Designing a minibinder against a bacterial winged helix regulator

An arginine projects from a helix of the target, a bacterial transcriptional regulator of the winged helix family, and offers two kinds of chemistry: a hydrocarbon stalk to lean on and a charged tip to pair with. The starting design, a 66-residue minibinder with three helices, uses both.

Target sequence: MGKVMILSFSEDEEDVCQRMLQIISESPRFEGCNVLQVEKHLSIGGMKLNLAEKNVVIHGAEVMLTNREFEILYLLAQSPGRVFSKEQIYDIVWQEPYSGDYNIVMSHIRHIREKIEDNPGKPLYCRTAN

Starting binder sequence: SPSDAELLAMIQARRDEATASGGVSPLEQIMADLAAFTDVMEEAGFDFDALDKLLFGDDGYDYDDQ

Predicted complex (target, then binder):
Amino acid sequence: MGKVMILSFSEDEEDVCQRMLQIISESPRFEGCNVLQVEKHLSIGGMKLNLAEKNVVIHGAEVMLTNREFEILYLLAQSPGRVFSKEQIYDIVWQEPYSGDYNIVMSHIRHIREKIEDNPGKPLYCRTAN
Amino acid sequence: SPSDAELLAMIQARRDEATASGGVSPLEQIMADLAAFTDVMEEAGFDFDALDKLLFGDDGYDYDDQ
């Protein structure tokens, strides 16, 4: 009867994980290794972003973002102290030529701000009549 | 009007001023970044409503971002 081993590695244990995979790869009779990529969740304060599902939860409430909005927010959340230019954001997120200026990024940033600033615990209707 | 480099510097300065008190959570830092981007651009004369109308039509929805 064979044995099954399930190991979980944190991000700071990646070197241990790679060493174990190297040992397994050097054993040609061993066929039963599956590496499951655990979905990356980026948790910062009261905000949790799930990269695989492209959803965000703030203080326990899901915030509905478009794909572009999520990708921009995720980029900012990976380095909270870093300021990106609109050109950098466009190049990273859109990855395609753009013939105009990069101001489409600023429109998406405004939409993100509106959706996040009025979520959770702040009813949208109380801020503006329109 | 400010260059792109000047706008970036103004955005960073606005964000740094908003978080200068310390003890700012990472979520509050993200909110300060978003506010700095939009507030600095509006102060420089950028019309977000006109851009939304040009890019996405009168309802402001990005149908291409599906």

That arginine is the target's R110. The binder's second helix lies across nearby nonpolar target residues, including M106, I109 and I112, while its third helix brings aspartates to R110 itself. Its first helix covers the target's G81 to K86, and its acidic tail reaches the target's T66 and R68. Every structure and outcome here is a computed view of the interface, not a laboratory measurement. Substitutions always refer to the binder, and each variant is made from the running best, initially the starting design.

Is the L8M/R15Q variant predicted to bind more tightly than the running best? No, about as tightly, so neither substitution is kept. In the first helix, methionine rests on the target's S85 just as leucine does. Glutamine gives up the hydrogen bond from the binder's R15 to the backbone of the target's G81 and only grazes that loop. The binder's D33 picks up a bond to the same backbone, which may offset the loss.

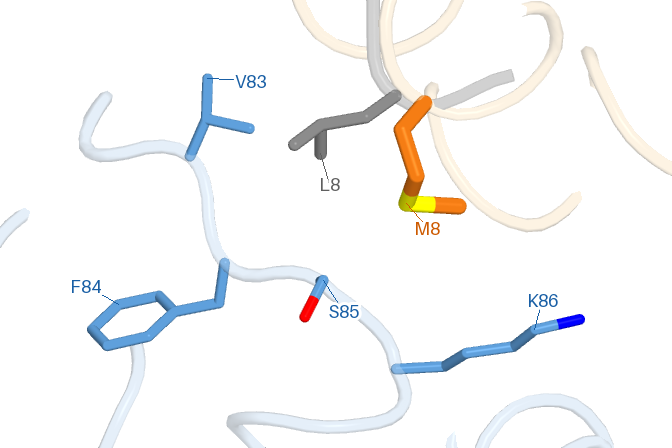
L8M near the target's V83, S85 and K86, with the old side chain in gray, the new one in orange and target residues in blue. Throughout, dashed lines are the polar contacts of just the one model drawn; the text counts only contacts that most of the models share.

How does R15K/D65Q stack up against the running best on predicted binding? It falls behind. Besides replacing the arginine at the target's G81, it changes the tail's D65, which hydrogen bonds to the target's T66, H108 and the backbone of R68. The variant cannot be placed reliably, so its new contacts are unknown. Either substitution could disturb hydrogen bonds that depend on side chain length and shape.

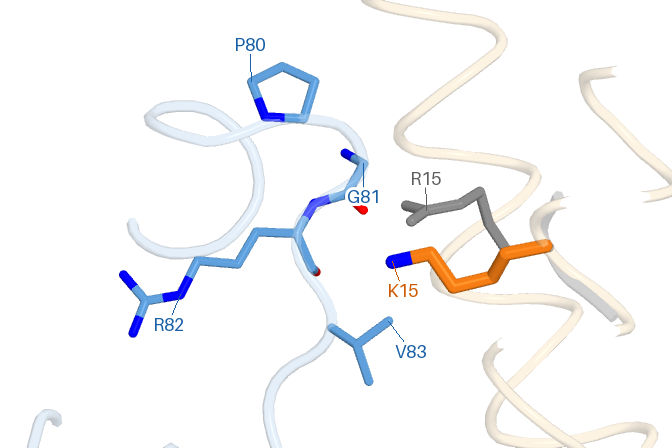
R15K beside the target's P80, G81, R82 and V83.

If only variants that improve binding are worth keeping, does Q29R/D49M qualify? It doesn't; predicted binding drops sharply. The binder's Q29, in the second helix, lies against the target's P80, and its D49, in the third, forms a salt bridge with the target's R110. No dependable pose emerges. Removing an acid and adding a base plausibly suits this arginine-rich surface poorly, though the two effects cannot be separated.

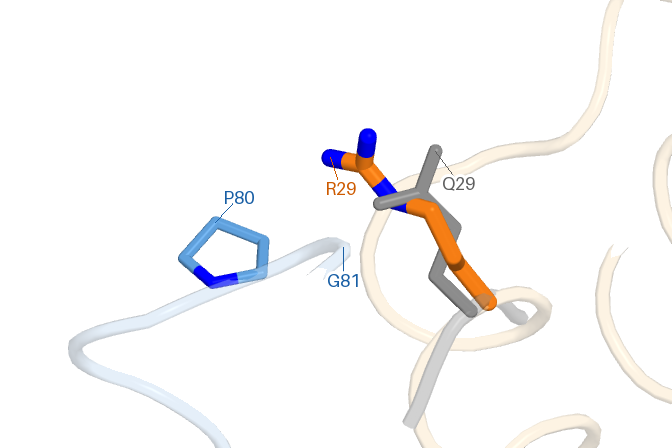
Q29R next to the target's P80 and G81.

Would F37H strengthen the binder's grip on the target? No, the modelled grip is much weaker. The binder's F37 extends from the second helix onto the target's M106 and I109. Histidine keeps a ring, but a smaller, more polar one that probably matches this greasy patch badly. Where it would sit remains uncertain.

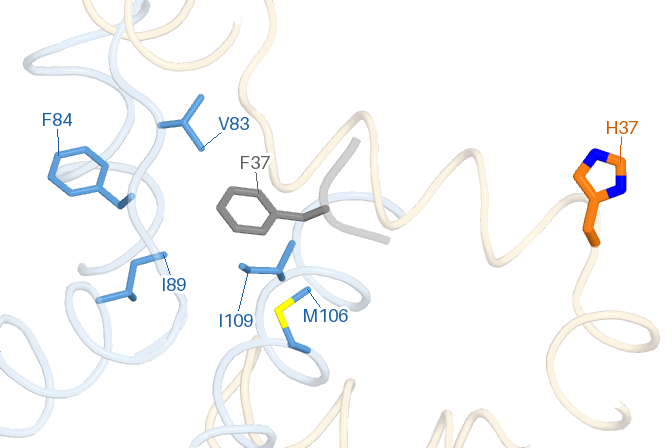
F37H laid onto the earlier design's pose, among the target's V83, I89, M106 and I109.

Does predicted binding survive A35K/D39Y intact? No, it weakens greatly. Both second-helix positions are near the target's R113, which the alanine brushes and the aspartate holds in a salt bridge. Tyrosine cannot replace that charge pairing, and lysine may repel the arginine, but there is no trustworthy pose to confirm either explanation.

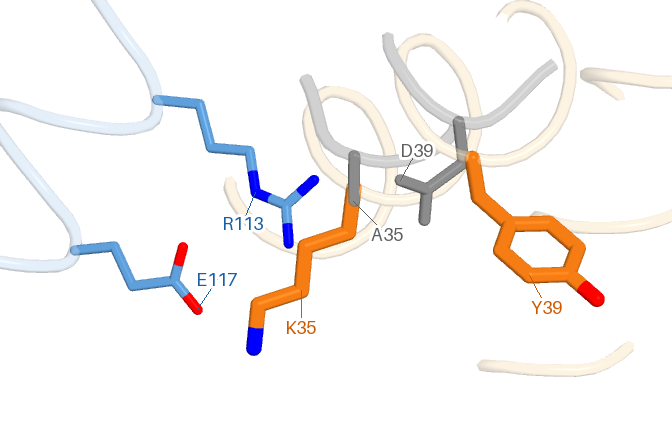
A35K/D39Y near the target's R113 and E117.

Is L27T/D62S expected to bind more tightly than the running best? No, less tightly. The binder's L27, early in the second helix, nestles against the target's G46 and M47, while D62 in its tail has no lasting contact at this stage. The variant's placement is unresolved. Shorter, more polar threonine may cover the patch less well, although losing a tail charge could also matter.

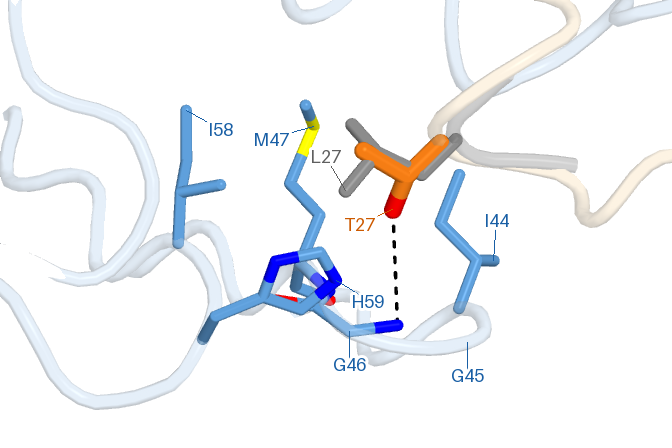
L27T beside the target's I44, G46, M47 and I58.

Where does L27N/D52Y stand against the running best? Far behind it in computed binding. A polar amide replaces the leucine at the target's M47, and the third helix loses an aspartate that pairs with the target's R110 and hydrogen bonds to its S107 and H111. Bulky, neutral tyrosine is unlikely to reproduce that network, but without a settled pose or separate variants, neither substitution can take the blame alone.

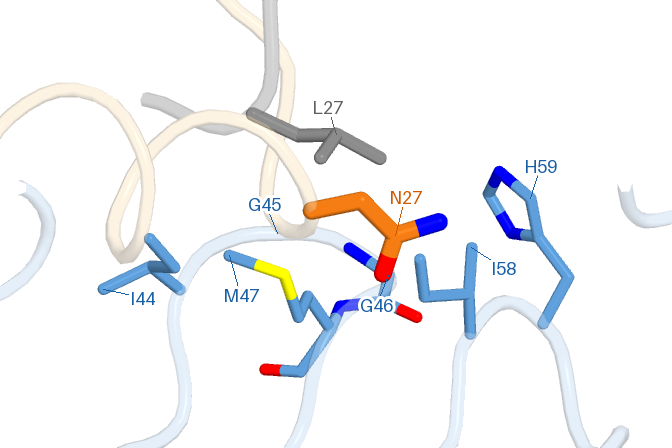
L27N laid onto the earlier design's pose, near the target's G46, M47 and I58.

Does F37L earn a place by improving binding? It doesn't; predicted binding falls steeply, and the complex has no clear arrangement. Leucine is nonpolar, so greasiness alone seems insufficient at the target's M106 and I109. Taken with the histidine result, this suggests that the patch favors the size and flat hydrophobic face of phenylalanine together.

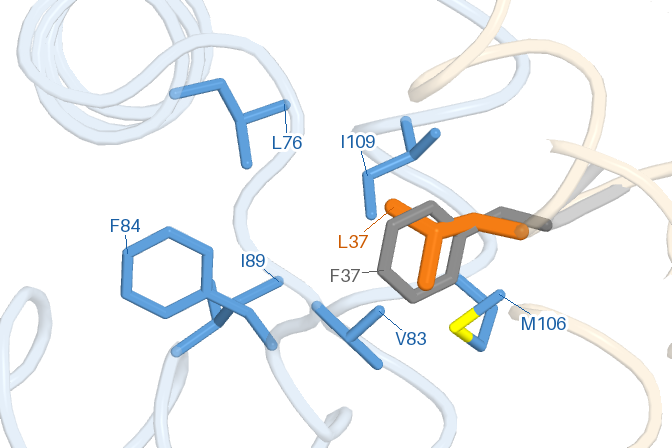
F37L among the target's L76, V83, M106 and I109.

Would R15F tighten the binder's hold? Yes, predicted binding strengthens greatly, and this variant becomes the running best. The arginine's hydrogen bond to the backbone of the target's G81 gives way to a ring lying against both G81 and V83. Glycine leaves the backbone exposed and valine adds a nonpolar surface, so a flat ring probably gains more here than a flexible, charged side chain does.

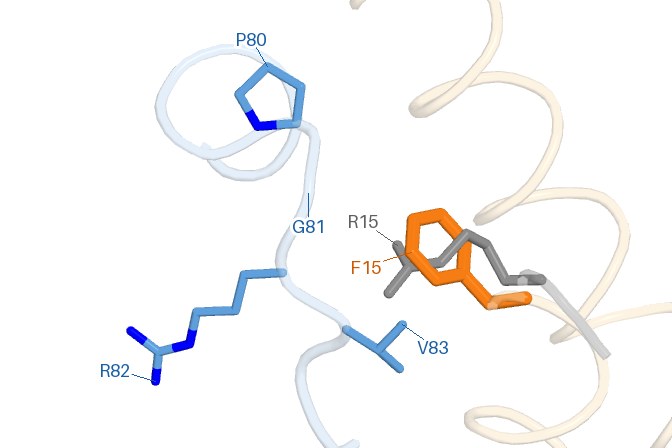
R15F beside the target's P80, G81, R82 and V83.

Does binding come through D4S/L55I intact? No, it is predicted to be far weaker. In the first helix, D4 forms a salt bridge with the target's K86, and in the third, L55 touches the target's I104. Serine removes the charge, while isoleucine branches closer to the backbone and may fit differently. The new contacts cannot be read with confidence.

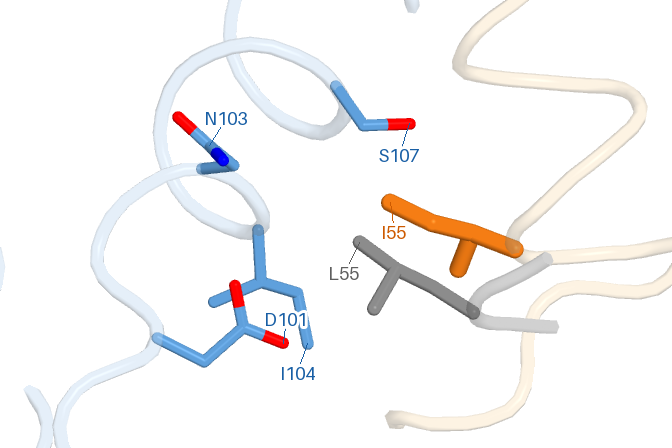
L55I near the target's N103, I104 and S107.

Does L27Y/D62E bind more tightly than the running best in the prediction? No, much less tightly. Tyrosine keeps the leucine's contact with the target's M47 but trades G46 for I58. In the running best, the binder's D62 hydrogen bonds to the target's H108; the longer glutamate loses this and merely skims the target's K115. Added packing by the binder's I30 and F37 does not compensate, and either larger side chain could be the poor fit.

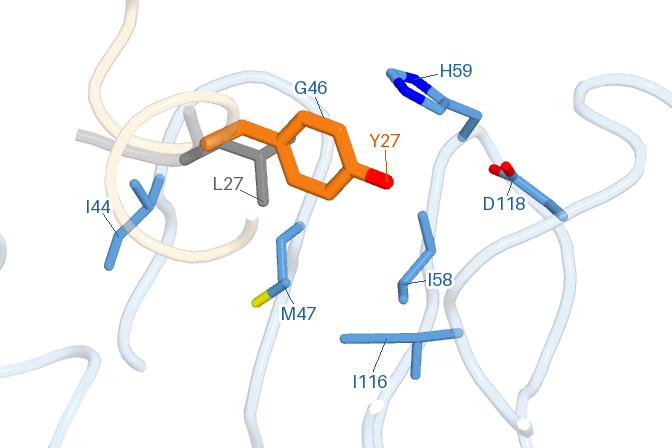
L27Y among the target's G46, M47, I58 and I116.

How does F15L compare with the running best on modelled binding? It lands far behind. Leucine touches the same target residues, G81 and V83, while the binder's I30 gains the target's I44 and loses its P80. These contacts do little to explain so large a drop. A reasonable inference is that a branched side chain covers the loop less fully than a broad ring.

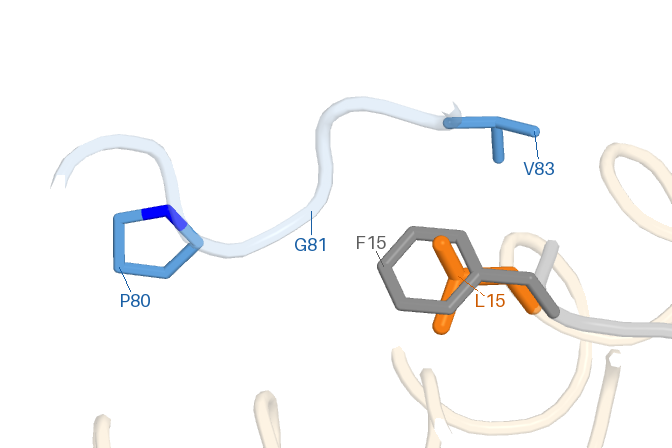
F15L next to the target's P80, G81 and V83.

With better binding as the requirement, does Q29F/L55R qualify? It doesn't; computed binding goes down a long way, with no reliable placement. Phenylalanine adds bulk where glutamine meets the target's P80, and arginine brings charge where leucine meets the target's I104. A positive charge at a nonpolar contact near basic residues looks unfavorable, but the ring may contribute too.

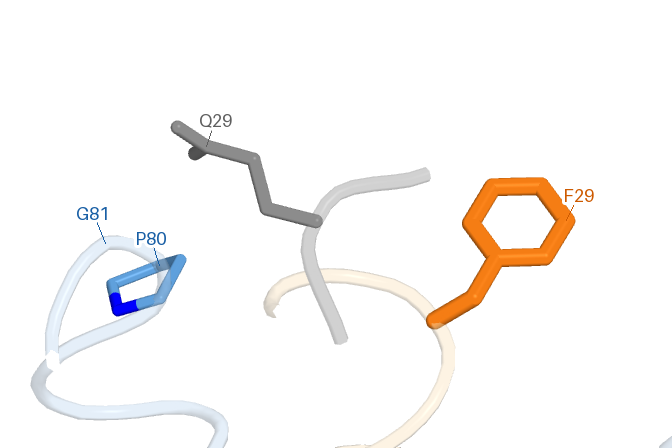
Q29F laid onto the earlier design's pose, beside the target's P80 and G81.

Would L8N/F48M strengthen the grip? No, it is predicted to weaken it. Asparagine retains contact with the target's S85 and adds hydrogen bonds to its E87 and K86 backbone. In the third helix, methionine meets the target's M106 and R110, as phenylalanine does. Packing shifts elsewhere, with gains at the binder's L7, I30 and L34 and losses at P26 and L27. The contacts leave the cause unclear, though exposed hydrogen bonds often gain little because they replace bonds to water.

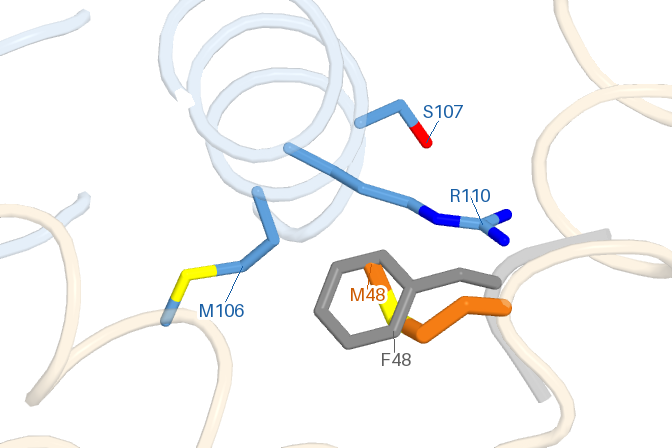
F48M beside the target's M106, S107 and R110.

Does binding withstand D4S on its own? No, predicted binding weakens severely, and the pose becomes uncertain. The aspartate's salt bridge to the target's K86 appears important despite the like charge of the target's nearby E87. This substitution could account for the earlier D4S/L55I result, leaving the effect of L55I unknown.

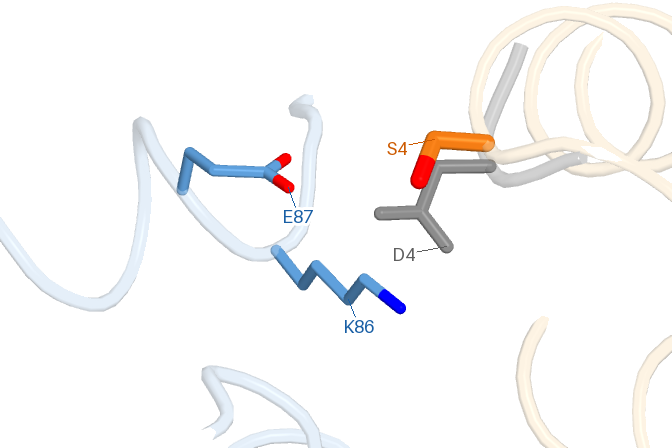
D4S near the target's K86 and E87.

Is D33N/L54E predicted to bind more tightly than the running best? Yes, more tightly, and both substitutions are carried forward. In the second helix, D33 has only glancing contact with the target's L76, R82 and V83, whereas asparagine hydrogen bonds to the backbone of R82. Its amide can donate a bond and is easier to bury than a charge. Position 54, in the third helix, has no steady target contact either way, but glutamate may complement the site's positive charge from a distance. The credit belongs to the pair.

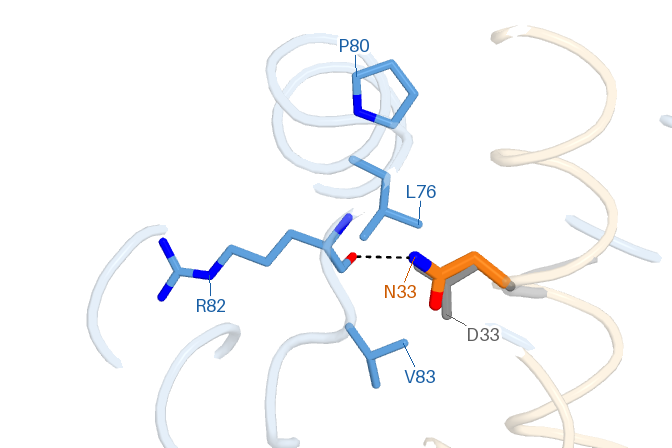
D33N among the target's L76, P80, R82 and V83.

How does Q29L/F48Y measure up on predicted binding? It trails the running best. Leucine still meets the target's P80, tyrosine still meets its M106 and R110, and the binder's F46 gains contact with that same methionine. The contacts therefore do not explain the loss, and neither substitution is kept.

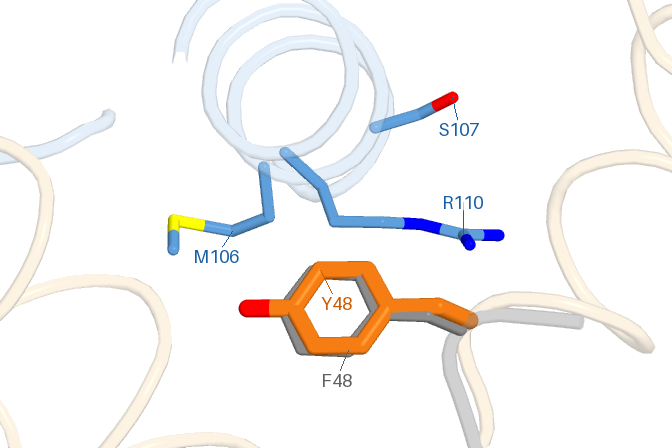
F48Y beside the target's M106, S107 and R110.

The best design overall is R15F/D33N/L54E, which has a confidently modelled interface and is predicted to bind far better than the start.

Final binder sequence: SPSDAELLAMIQARFDEATASGGVSPLEQIMANLAAFTDVMEEAGFDFDALDKELFGDDGYDYDDQ

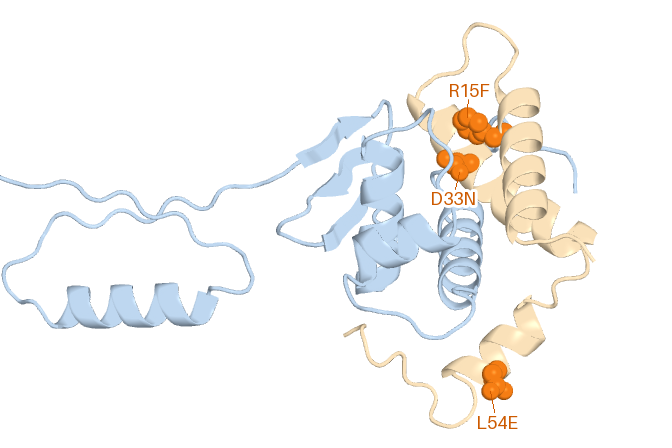
The whole final complex, with the target in pale blue, the binder in pale orange and the R15F/D33N/L54E side chains as orange spheres.

For this target, the predictions favor a nonpolar core bordered by acids. The clearest evidence, from single substitutions, supports phenylalanine at binder position 15 against the target's G81 and V83, phenylalanine at 37 against its M106 and I109, and aspartate at 4 beside its K86. Asparagine at binder position 33, reaching the target's R82 backbone, is favored together with glutamate at 54.

Paired substitutions give more tentative support for keeping the binder's L27, Q29, F48 and L55 as packing residues, its D39 opposite the target's R113, its D49 and D52 around the target's R110, and its tail aspartates D62 and D65. The predictions argue against shrinking the rings at 15 and 37 or removing acids that face basic residues, and they caution against assuming that extra contacts mean tighter binding.